A glutamate lies among largely hydrophobic side chains in a pocket of the target, an antibiotic biosynthesis monooxygenase from the Terrabacteria group. The binder, a nanobody, reaches into this pocket and across a neighbouring helical surface. All structures and binding outcomes here come from computer prediction, not measurement.

Target sequence: MSEITVVATIHPKPGHADALIREMQANAANVHNEPGCLHYTYHRGIDDPDAIVVIERWASEAALQDHAAAPHMAAFSARAQEHRDAPADVVRYEMVPIDGDPAKSHF

Starting nanobody: DVQLVESGGGLVQAGGSLGLSCAASGTIFDFNVMGWYRQAPGKQREMVATSTSFGTAFYADSAKGRFTISRDNAKNTVYLQMNSLKPEDTAVYYCNYRDARKTWGGPDYWGQGTQVTVSS

Folding the sequences together gives this model.
């Protein structure tokens, strides 16, 4: 199974970005402990502090489904719901190979 | 639009067993999570067990070792076998269905619930 890259664009309610990020940070170790999680980082806009993106890599489609079903994600989702205006925009990618420095060709 | 039909609830004595089932119909996602949640009076709805379309199962601590989730993907049906039932398992049990590709706040679909009552 091919690795999957996910970019999730998060839509906090006005004034809720800090609270939402705190909930996300509180859940990060749980996500990192998932066997199929290869990368999971949070990014906040330098010019727009309400712009939040999660960048993820998963070992397989099955790993991504396991993530979706994980109890810690259900618990996180319940706590995060009051801080979001809309569902996240979730887009799935496969990484395009680059013939070059491995440390710079992969994240 | 997904429709969920639960069955199998009822009254059982402590230590007994019940099997729940939930069939999904309508718009079926290729990759979905099905599961069971429960809500006792005055409490928040809580996860009991979930299963991916690849067959991975997750359990709440309260269910581990006593409950078994399984599914028949050809019938879009999930089952919950509940053994060694306790009075604290008394709740309305709800079937849940989600698109597994929307890990960040996609819509949940819920059944109407089936009552499970465990007498002492």
């Amino acid at each position: 199974m091919s690795e999957i890259t996910v970019v999730a664009t998060i839509h906090p309610k006005p004034g809720h970005a800090d609270a939402l990020i705190r909930e996300m940070q509180a859940n990060a170790a749980n996500v990192h402990n998932e066997p199929g999680c290869l990368h999971y980082t949070y990014h906040r806009g330098i010019d727009d502090p309400d712009a939040i993106v999660v960048i993820e890599r998963w070992a397989s489609e099955a790993a991504l489904q396991d993530h979706a079903a994980a109890p810690h994600m259900a618990a996180f989702s319940a706590r995060a719901q009051e801080h979001r205006d809309a569902p996240a925009d979730v887009v799935r990618y496969e990484m395009v190979p680059i013939d070059g420095d491995p440390a710079k060709s992969h994240f | 639009d997904v429709q969920l039909v639960e069955s199998g609830g009822g009254l059982v004595q402590a230590g007994g067993s019940l099997g729940l089932s939930c069939a999904a119909s309508g718009t079926i996602f290729d990759f979905n999570v099905m599961g069971w949640y429960r809500q006792a009076p005055g409490k928040q709805r809580e996860m009991v067990a979930t299963s991916t379309s690849f067959g991975t199962a997750f359990y709440a601590d309260s269910a581990k070792g006593r409950f078994t989730i399984s599914r028949d993907n050809a019938k879009n049906t999930v089952y919950l076998q509940m053994n060694s039932l306790k009075p604290e398992d008394t709740a309305v049990y709800y079937c849940n269905y989600r698109d597994a590709r929307k890990t960040w706040g996609g819509p949940d679909y819920w059944g109407q619930g089936t009552q499970v009552t465990v007498s002492s």

Numbering runs sequentially along each chain, without an antibody scheme. The glutamate is the target's Glu56, and it hydrogen-bonds to Trp104 in the binder's CDR3, whose ring packs against target residues including Ile10, Phe76 and Ala88. CDR1 and CDR2 cover the target's helical stretch from Glu61 to Pro71. Every swap is in the binder, and each candidate is compared with the baseline, the best design so far.

## Candidate 1

Thr52Asn in CDR2 with Ala100Gly in CDR3 underperforms the starting design in silico. Both original residues pack against the target's Gln65. Asparagine is more polar than threonine and glycine has no side chain, so that packing may suffer, but the candidate has no reliable pose to confirm it.

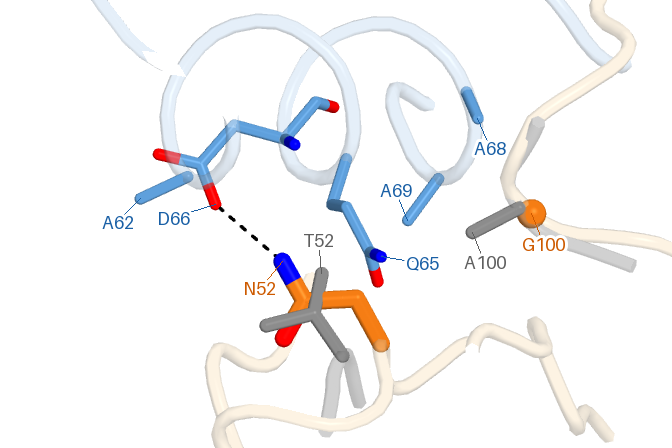
Thr52Asn and Ala100Gly near target Gln65 and Ala69, with old side chains gray, new ones orange and target residues blue. Throughout, dashed lines are the polar contacts of just the one model drawn; only those that persist from model to model count as bonds in the text.

## Candidate 2

Ser53Tyr in CDR2 and Arg101Trp in CDR3 are together predicted to be damaging. Ser53 hydrogen-bonds to target Gln65 through both backbone and side chain, a geometry tyrosine is unlikely to copy. Tryptophan removes a positive charge beside target Arg92 but adds bulk. The pose is uncertain, leaving the cause open.

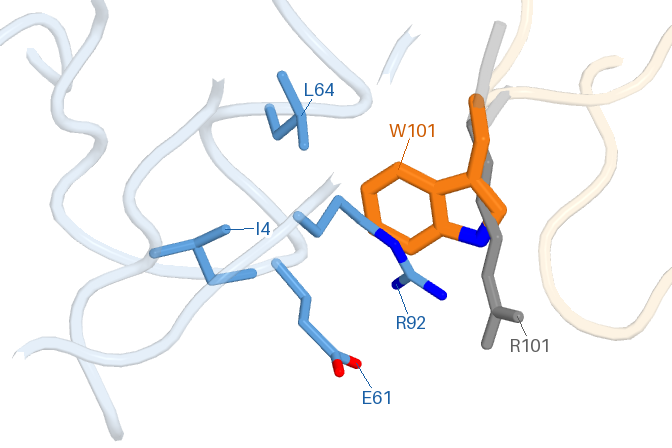
Arg101Trp with target Glu61, Leu64 and Arg92.

## Candidate 3

With Thr52Asn and Phe58Tyr, both in CDR2, the nanobody is expected to be a weaker binder. Phe58 lies across target Asp66, Ala69, Ala70 and Pro71, a mostly nonpolar patch that may have little use for a hydroxyl. No dependable pose emerges, and the fault could lie with either swap.

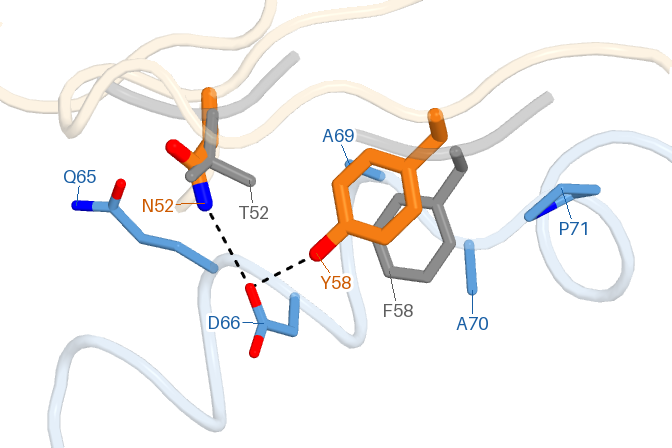
Phe58Tyr and Thr52Asn beside target Gln65, Asp66 and Pro71.

## Candidate 4

Thr52Arg plus Phe54Thr underperforms in silico. In the baseline, both CDR2 residues touch target Gln65, and the ring also covers Glu61 and Ala62. A long, charged arginine may crowd the helix while threonine covers less of it, though the model cannot place this candidate with confidence.

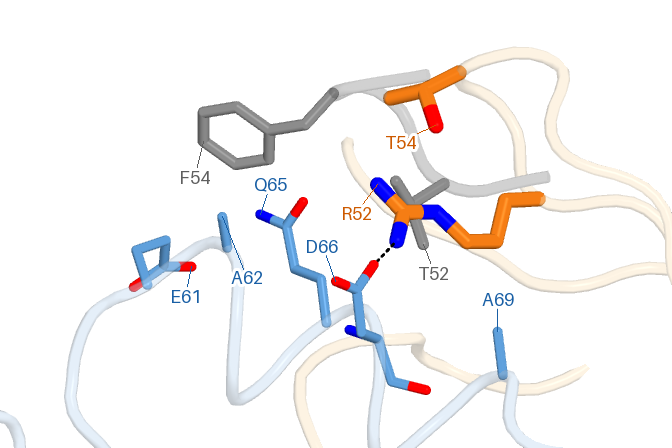
Thr52Arg and Phe54Thr near target Glu61, Ala62 and Gln65.

## Candidate 5

Combining Phe58Val with Arg101Leu is predicted to weaken binding. Valine is probably too short to span target Asp66 through Pro71 as the ring does. Leucine removes the like charge near target Arg92, but any benefit is hidden, and the new contacts cannot be read from so uncertain a pose.

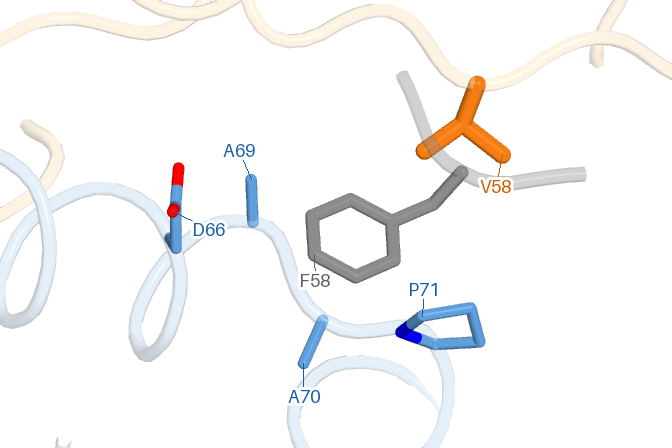
Phe58Val facing target Asp66, Ala69, Ala70 and Pro71.

## Candidate 6

Phe54Tyr with Thr103Ser in CDR3 is expected to be a far stronger binder. Tyr54 keeps a ring against target Ala62 and Gln65. Where Thr103 packed on target His67 and Ala68, the smaller Ser103 hydrogen-bonds to His67.

Binder Trp104 also shifts, trading target Ala8, Met24 and Val54 for Met73 and Arg84, and framework Met47 gains target Ala74. The new hydrogen bond may help seat the loop, but neither swap is tested alone. Both enter the baseline.

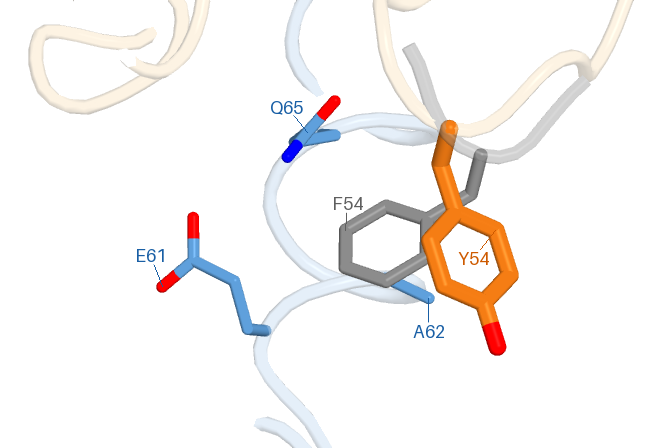
Phe54Tyr against target Glu61, Ala62 and Gln65.

## Candidate 7

Phe31Gly in CDR1 and Arg98Pro in CDR3 are predicted to be tolerated, with little net change. Gly31 replaces packing on target Glu61 and Gln65 with a backbone hydrogen bond to Gln65. Pro98 loses arginine's bond to the target's Ala68 backbone, and some packing elsewhere disappears. Neither original side chain seems essential here, but the baseline stays.

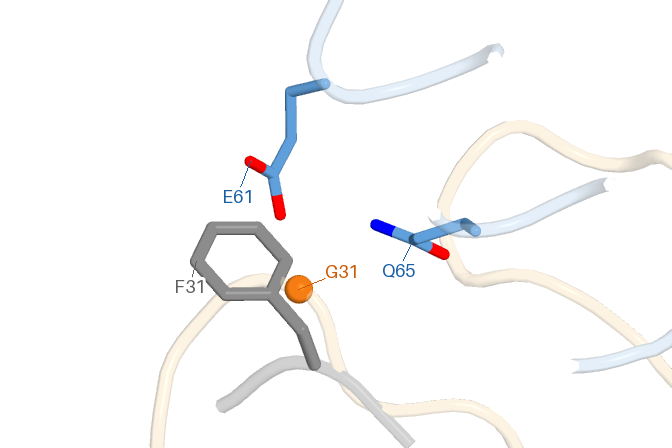
Phe31Gly next to target Glu61 and Gln65.

## Candidate 8

When Thr52Asn is paired with Tyr59Phe, the modelled interface deteriorates. Asn52 still touches target Gln65 and adds a hydrogen bond to Asp66, while residue 59 only grazes Pro71 before and after. However, binder Ser53 loses a hydrogen bond to Gln65, Thr56 its packing on Asp66, and Gly105 a backbone bond to target Arg84. One new bond may not repay disturbing several others.

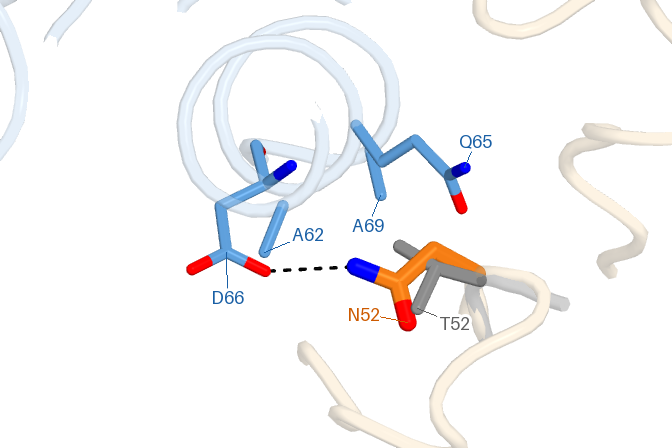
Thr52Asn among target Ala62, Gln65, Asp66 and Ala69.

## Candidate 9

Ser103Asn and Pro107Gln, both in CDR3, are predicted to be severely damaging. Asn103 touches target His67 without serine's hydrogen bond, and Gln107 gives up proline's packing on target Pro87. Position 103 may need a smaller side chain, although losing proline could also loosen the loop.

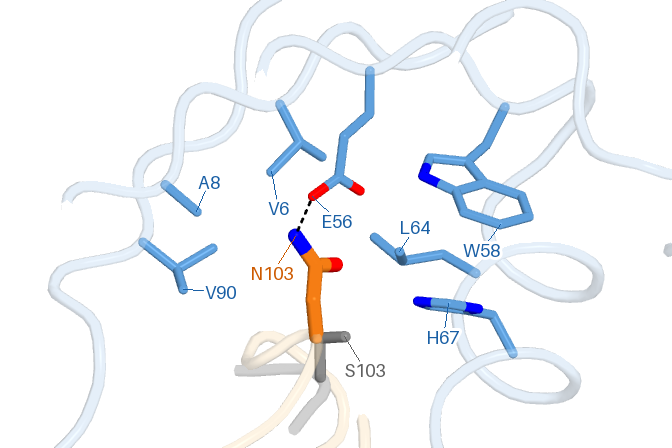
Ser103Asn with target Glu56, Trp58, Leu64 and His67.

## Candidate 10

Thr56Ser in CDR2 with Arg98Lys outperforms the baseline in silico. Ser56 retains the hydrogen bond to target Asp66 but sheds threonine's packing there. Lys98 merely brushes target Ala68, whose backbone arginine had bonded to, and binder Phe58 and Gly105 also lose contacts. These losses do not explain the gain. Both swaps are carried forward.

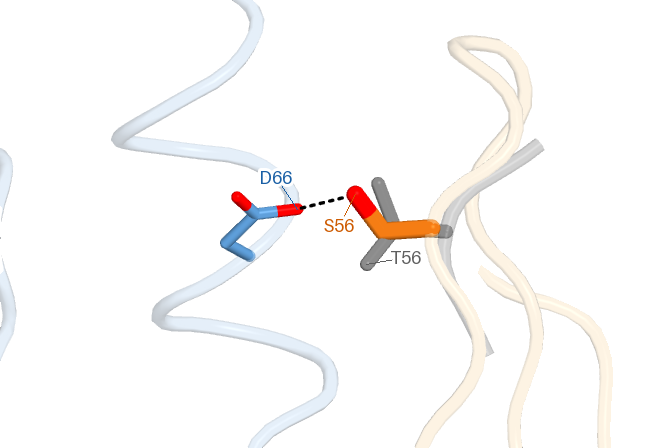
Thr56Ser beside target Asp66.

## Candidate 11

Tyr54Thr together with Phe58Tyr gives what is expected to be a weaker binder. Thr54 scarcely reaches target Ala62 and Gln65, where tyrosine packed against both and against Glu61. Tyr58 keeps its packing and adds a hydrogen bond to target Asp66. Lost coverage at 54 plausibly outweighs that bond.

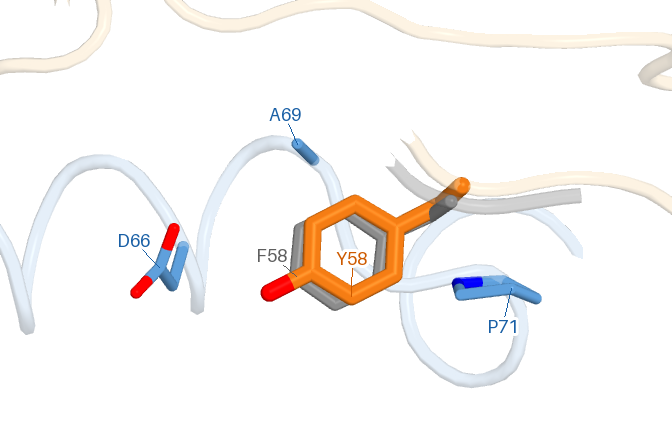
Phe58Tyr over target Asp66, Ala69 and Pro71.

## Candidate 12

Thr52Leu with Gly106Pro in CDR3 underperforms badly in silico. Leucine is bulkier than the threonine resting on target Gln65. Gly106 has no lasting target contact, but proline would restrict the backbone close to binder Trp104. Either could be disruptive, and no trustworthy pose is available.

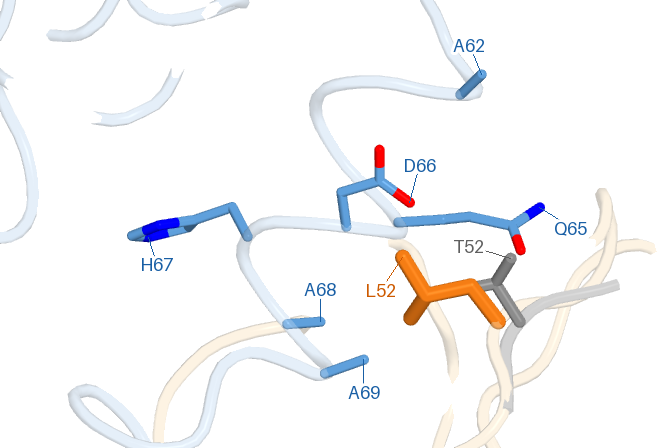
Thr52Leu near target Gln65 and Asp66, with the variant overlaid on the earlier design's pose.

## Candidate 13

Tyr54Trp and Gly105Asp in CDR3 are predicted to weaken binding greatly. Tryptophan enlarges the ring lying on target Glu61, Ala62 and Gln65. Gly105 forms a backbone-to-backbone hydrogen bond with target Ala88, and aspartate brings charge and stiffness to that close approach. With the pose unresolved, both explanations remain tentative.

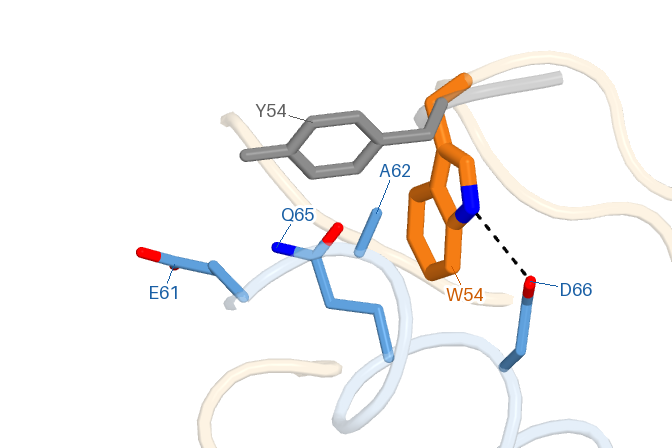
Tyr54Trp by target Glu61, Ala62, Gln65 and Asp66.

## Candidate 14

Phe31Tyr with Arg101Leu performs about as well as the baseline in silico. Tyr31 touches target Gln65 as well as Glu61, and Leu101 packs on target Arg92 without the like charge. Binder Tyr54 gains hydrogen bonds to target Asp66 and the Ala62 backbone but leaves Glu61, while Ser53 loses its backbone bond to Gln65. The changes may cancel, and neither swap is kept.

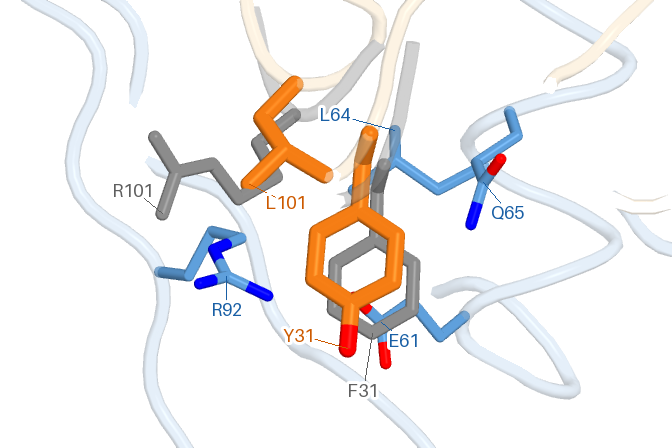
Arg101Leu and Phe31Tyr near target Glu61, Gln65 and Arg92.

## Candidate 15

With Ser103Phe and Gly105Arg, the modelled interface deteriorates sharply. Phe103 packs on target Ala68 and Met73 instead of hydrogen-bonding to His67. Arg105 packs on target Ala88 and Val90 but loses the backbone bond to Ala88. Bulk on both sides of Trp104 apparently substitutes poorly for these hydrogen bonds.

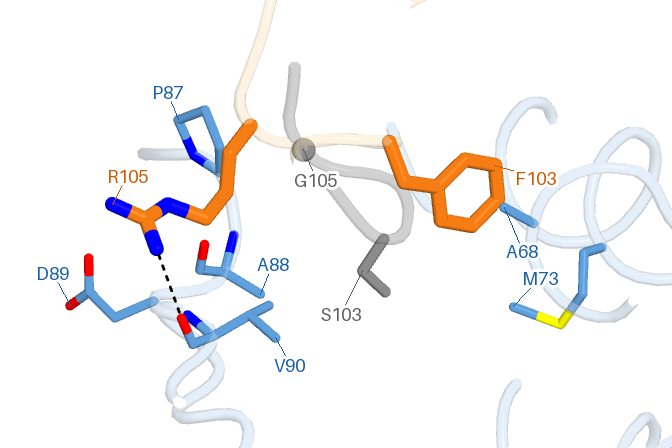
Gly105Arg and Ser103Phe near target Ala68, Met73, Ala88 and Val90, with the old binder overlaid on the new pose.

## Candidate 16

Three CDR3 swaps, Ala100Phe, Lys102Gly and Pro107Val, are jointly predicted to be advantageous. Ala100 touched target Gln65, whereas Phe100 lies on target Val90 and Arg92. Gly102 relinquishes lysine's contact with Val90, and residue 107 makes no persistent contact before or after.

Binder Arg101 moves away from the like charge of Arg92, and Phe31 gains target Leu64 and Ala68. An aromatic face suits valine and the flat end of arginine, which may account for the gain, but the swaps share the credit. All three join the baseline.

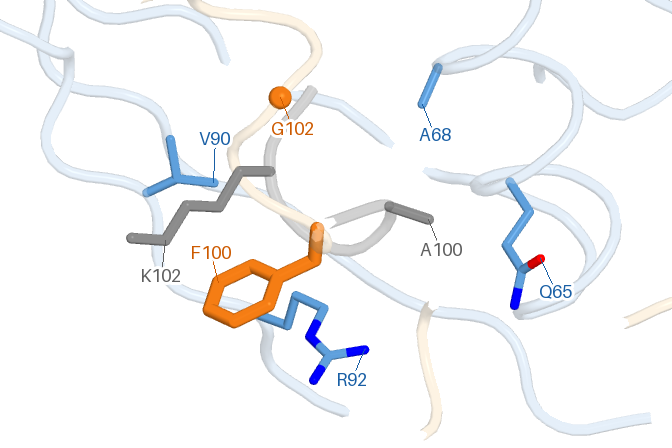
Ala100Phe and Lys102Gly with target Gln65, Val90 and Arg92.

## Candidate 17

Phe31Ile, Thr52Leu and Trp104Arg yield what is expected to be a far weaker binder, with no credible pose. Trp104 fills the target's pocket and hydrogen-bonds to Glu56. Arginine could pair with that glutamate but would put charge among hydrophobic walls. It is a likely culprit, though the other swaps also alter packing around target Gln65.

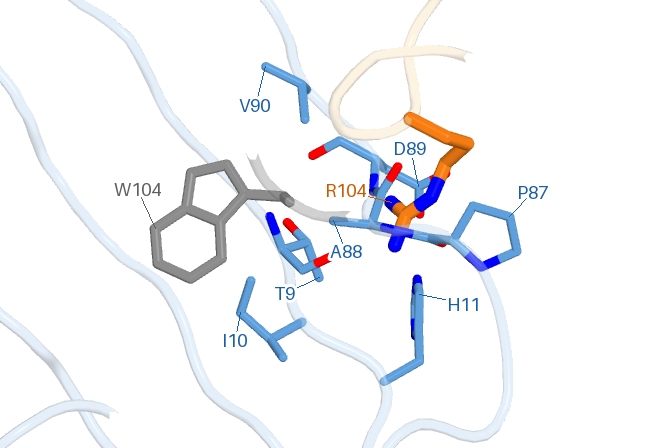
Trp104Arg near target Ile10, Ala88 and Val90, with the variant overlaid on the earlier design's pose.

## Candidate 18

Ser56Thr with Phe58Trp underperforms in silico. Thr56 keeps the hydrogen bond to target Asp66 and regains packing there. Trp58 remains on target Ala69 and Pro71 but exchanges Asp66 for Ala70. The larger ring may fit less well, though the swaps' effects cannot be separated.

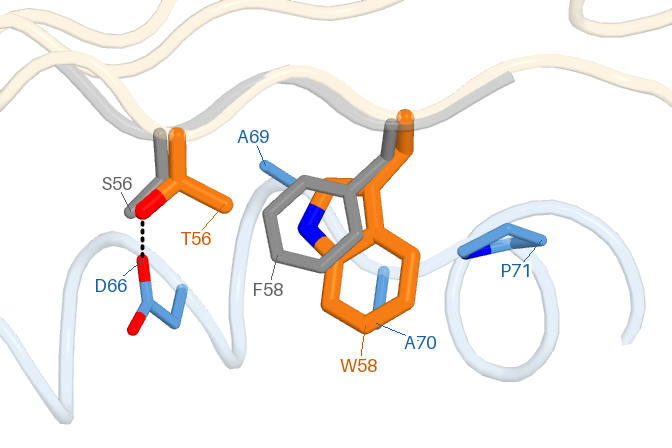
Phe58Trp and Ser56Thr along target Asp66, Ala69, Ala70 and Pro71.

## What the predictions favor

The best design is candidate 16, which has a confidently modelled interface and is expected to bind far more strongly than the start. It carries Phe54Tyr, Thr56Ser, Arg98Lys, Ala100Phe, Lys102Gly, Thr103Ser and Pro107Val.

Final nanobody: DVQLVESGGGLVQAGGSLGLSCAASGTIFDFNVMGWYRQAPGKQREMVATSTSYGSAFYADSAKGRFTISRDNAKNTVYLQMNSLKPEDTAVYYCNYKDFRGSWGGVDYWGQGTQVTVSS

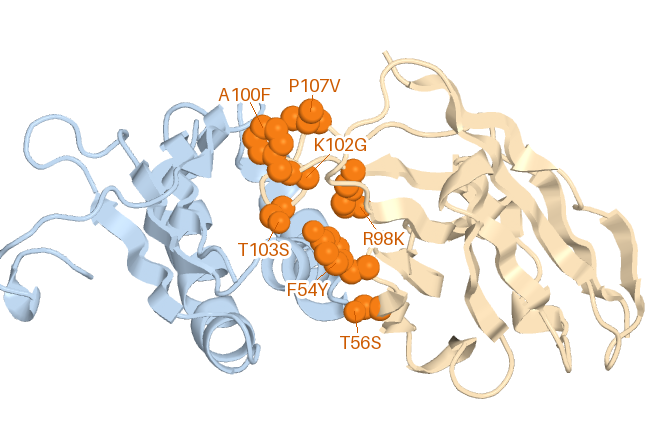
The final complex, with the target pale blue, the binder pale orange and side chains that differ from the start as orange spheres.

In the target's pocket, the predictions favor binder Trp104, which combines a broad hydrophobic ring with a hydrogen bond to Glu56. They favor small flanking residues, serine at 103 and glycine at 105, and a design with phenylalanine at 100 covering target Val90 and Arg92.

Along the target's helix, they favor compact hydroxyl-bearing residues in CDR2: Thr50 bonding to the Ala69 backbone, Thr52 and Ser53 against Gln65, and Ser56 bonding to Asp66. Binder Tyr54 and Phe58 supply medium-sized rings, one over Glu61 to Gln65 and the other over Asp66 to Pro71. Binder positions 31, 98 and 101 appear more forgiving.

Since swaps always come in groups, the cautions are inferences. The predictions argue against replacing Thr52 or Phe58, using threonine or tryptophan at 54, putting charge at 104, and enlarging the residues on either side of it.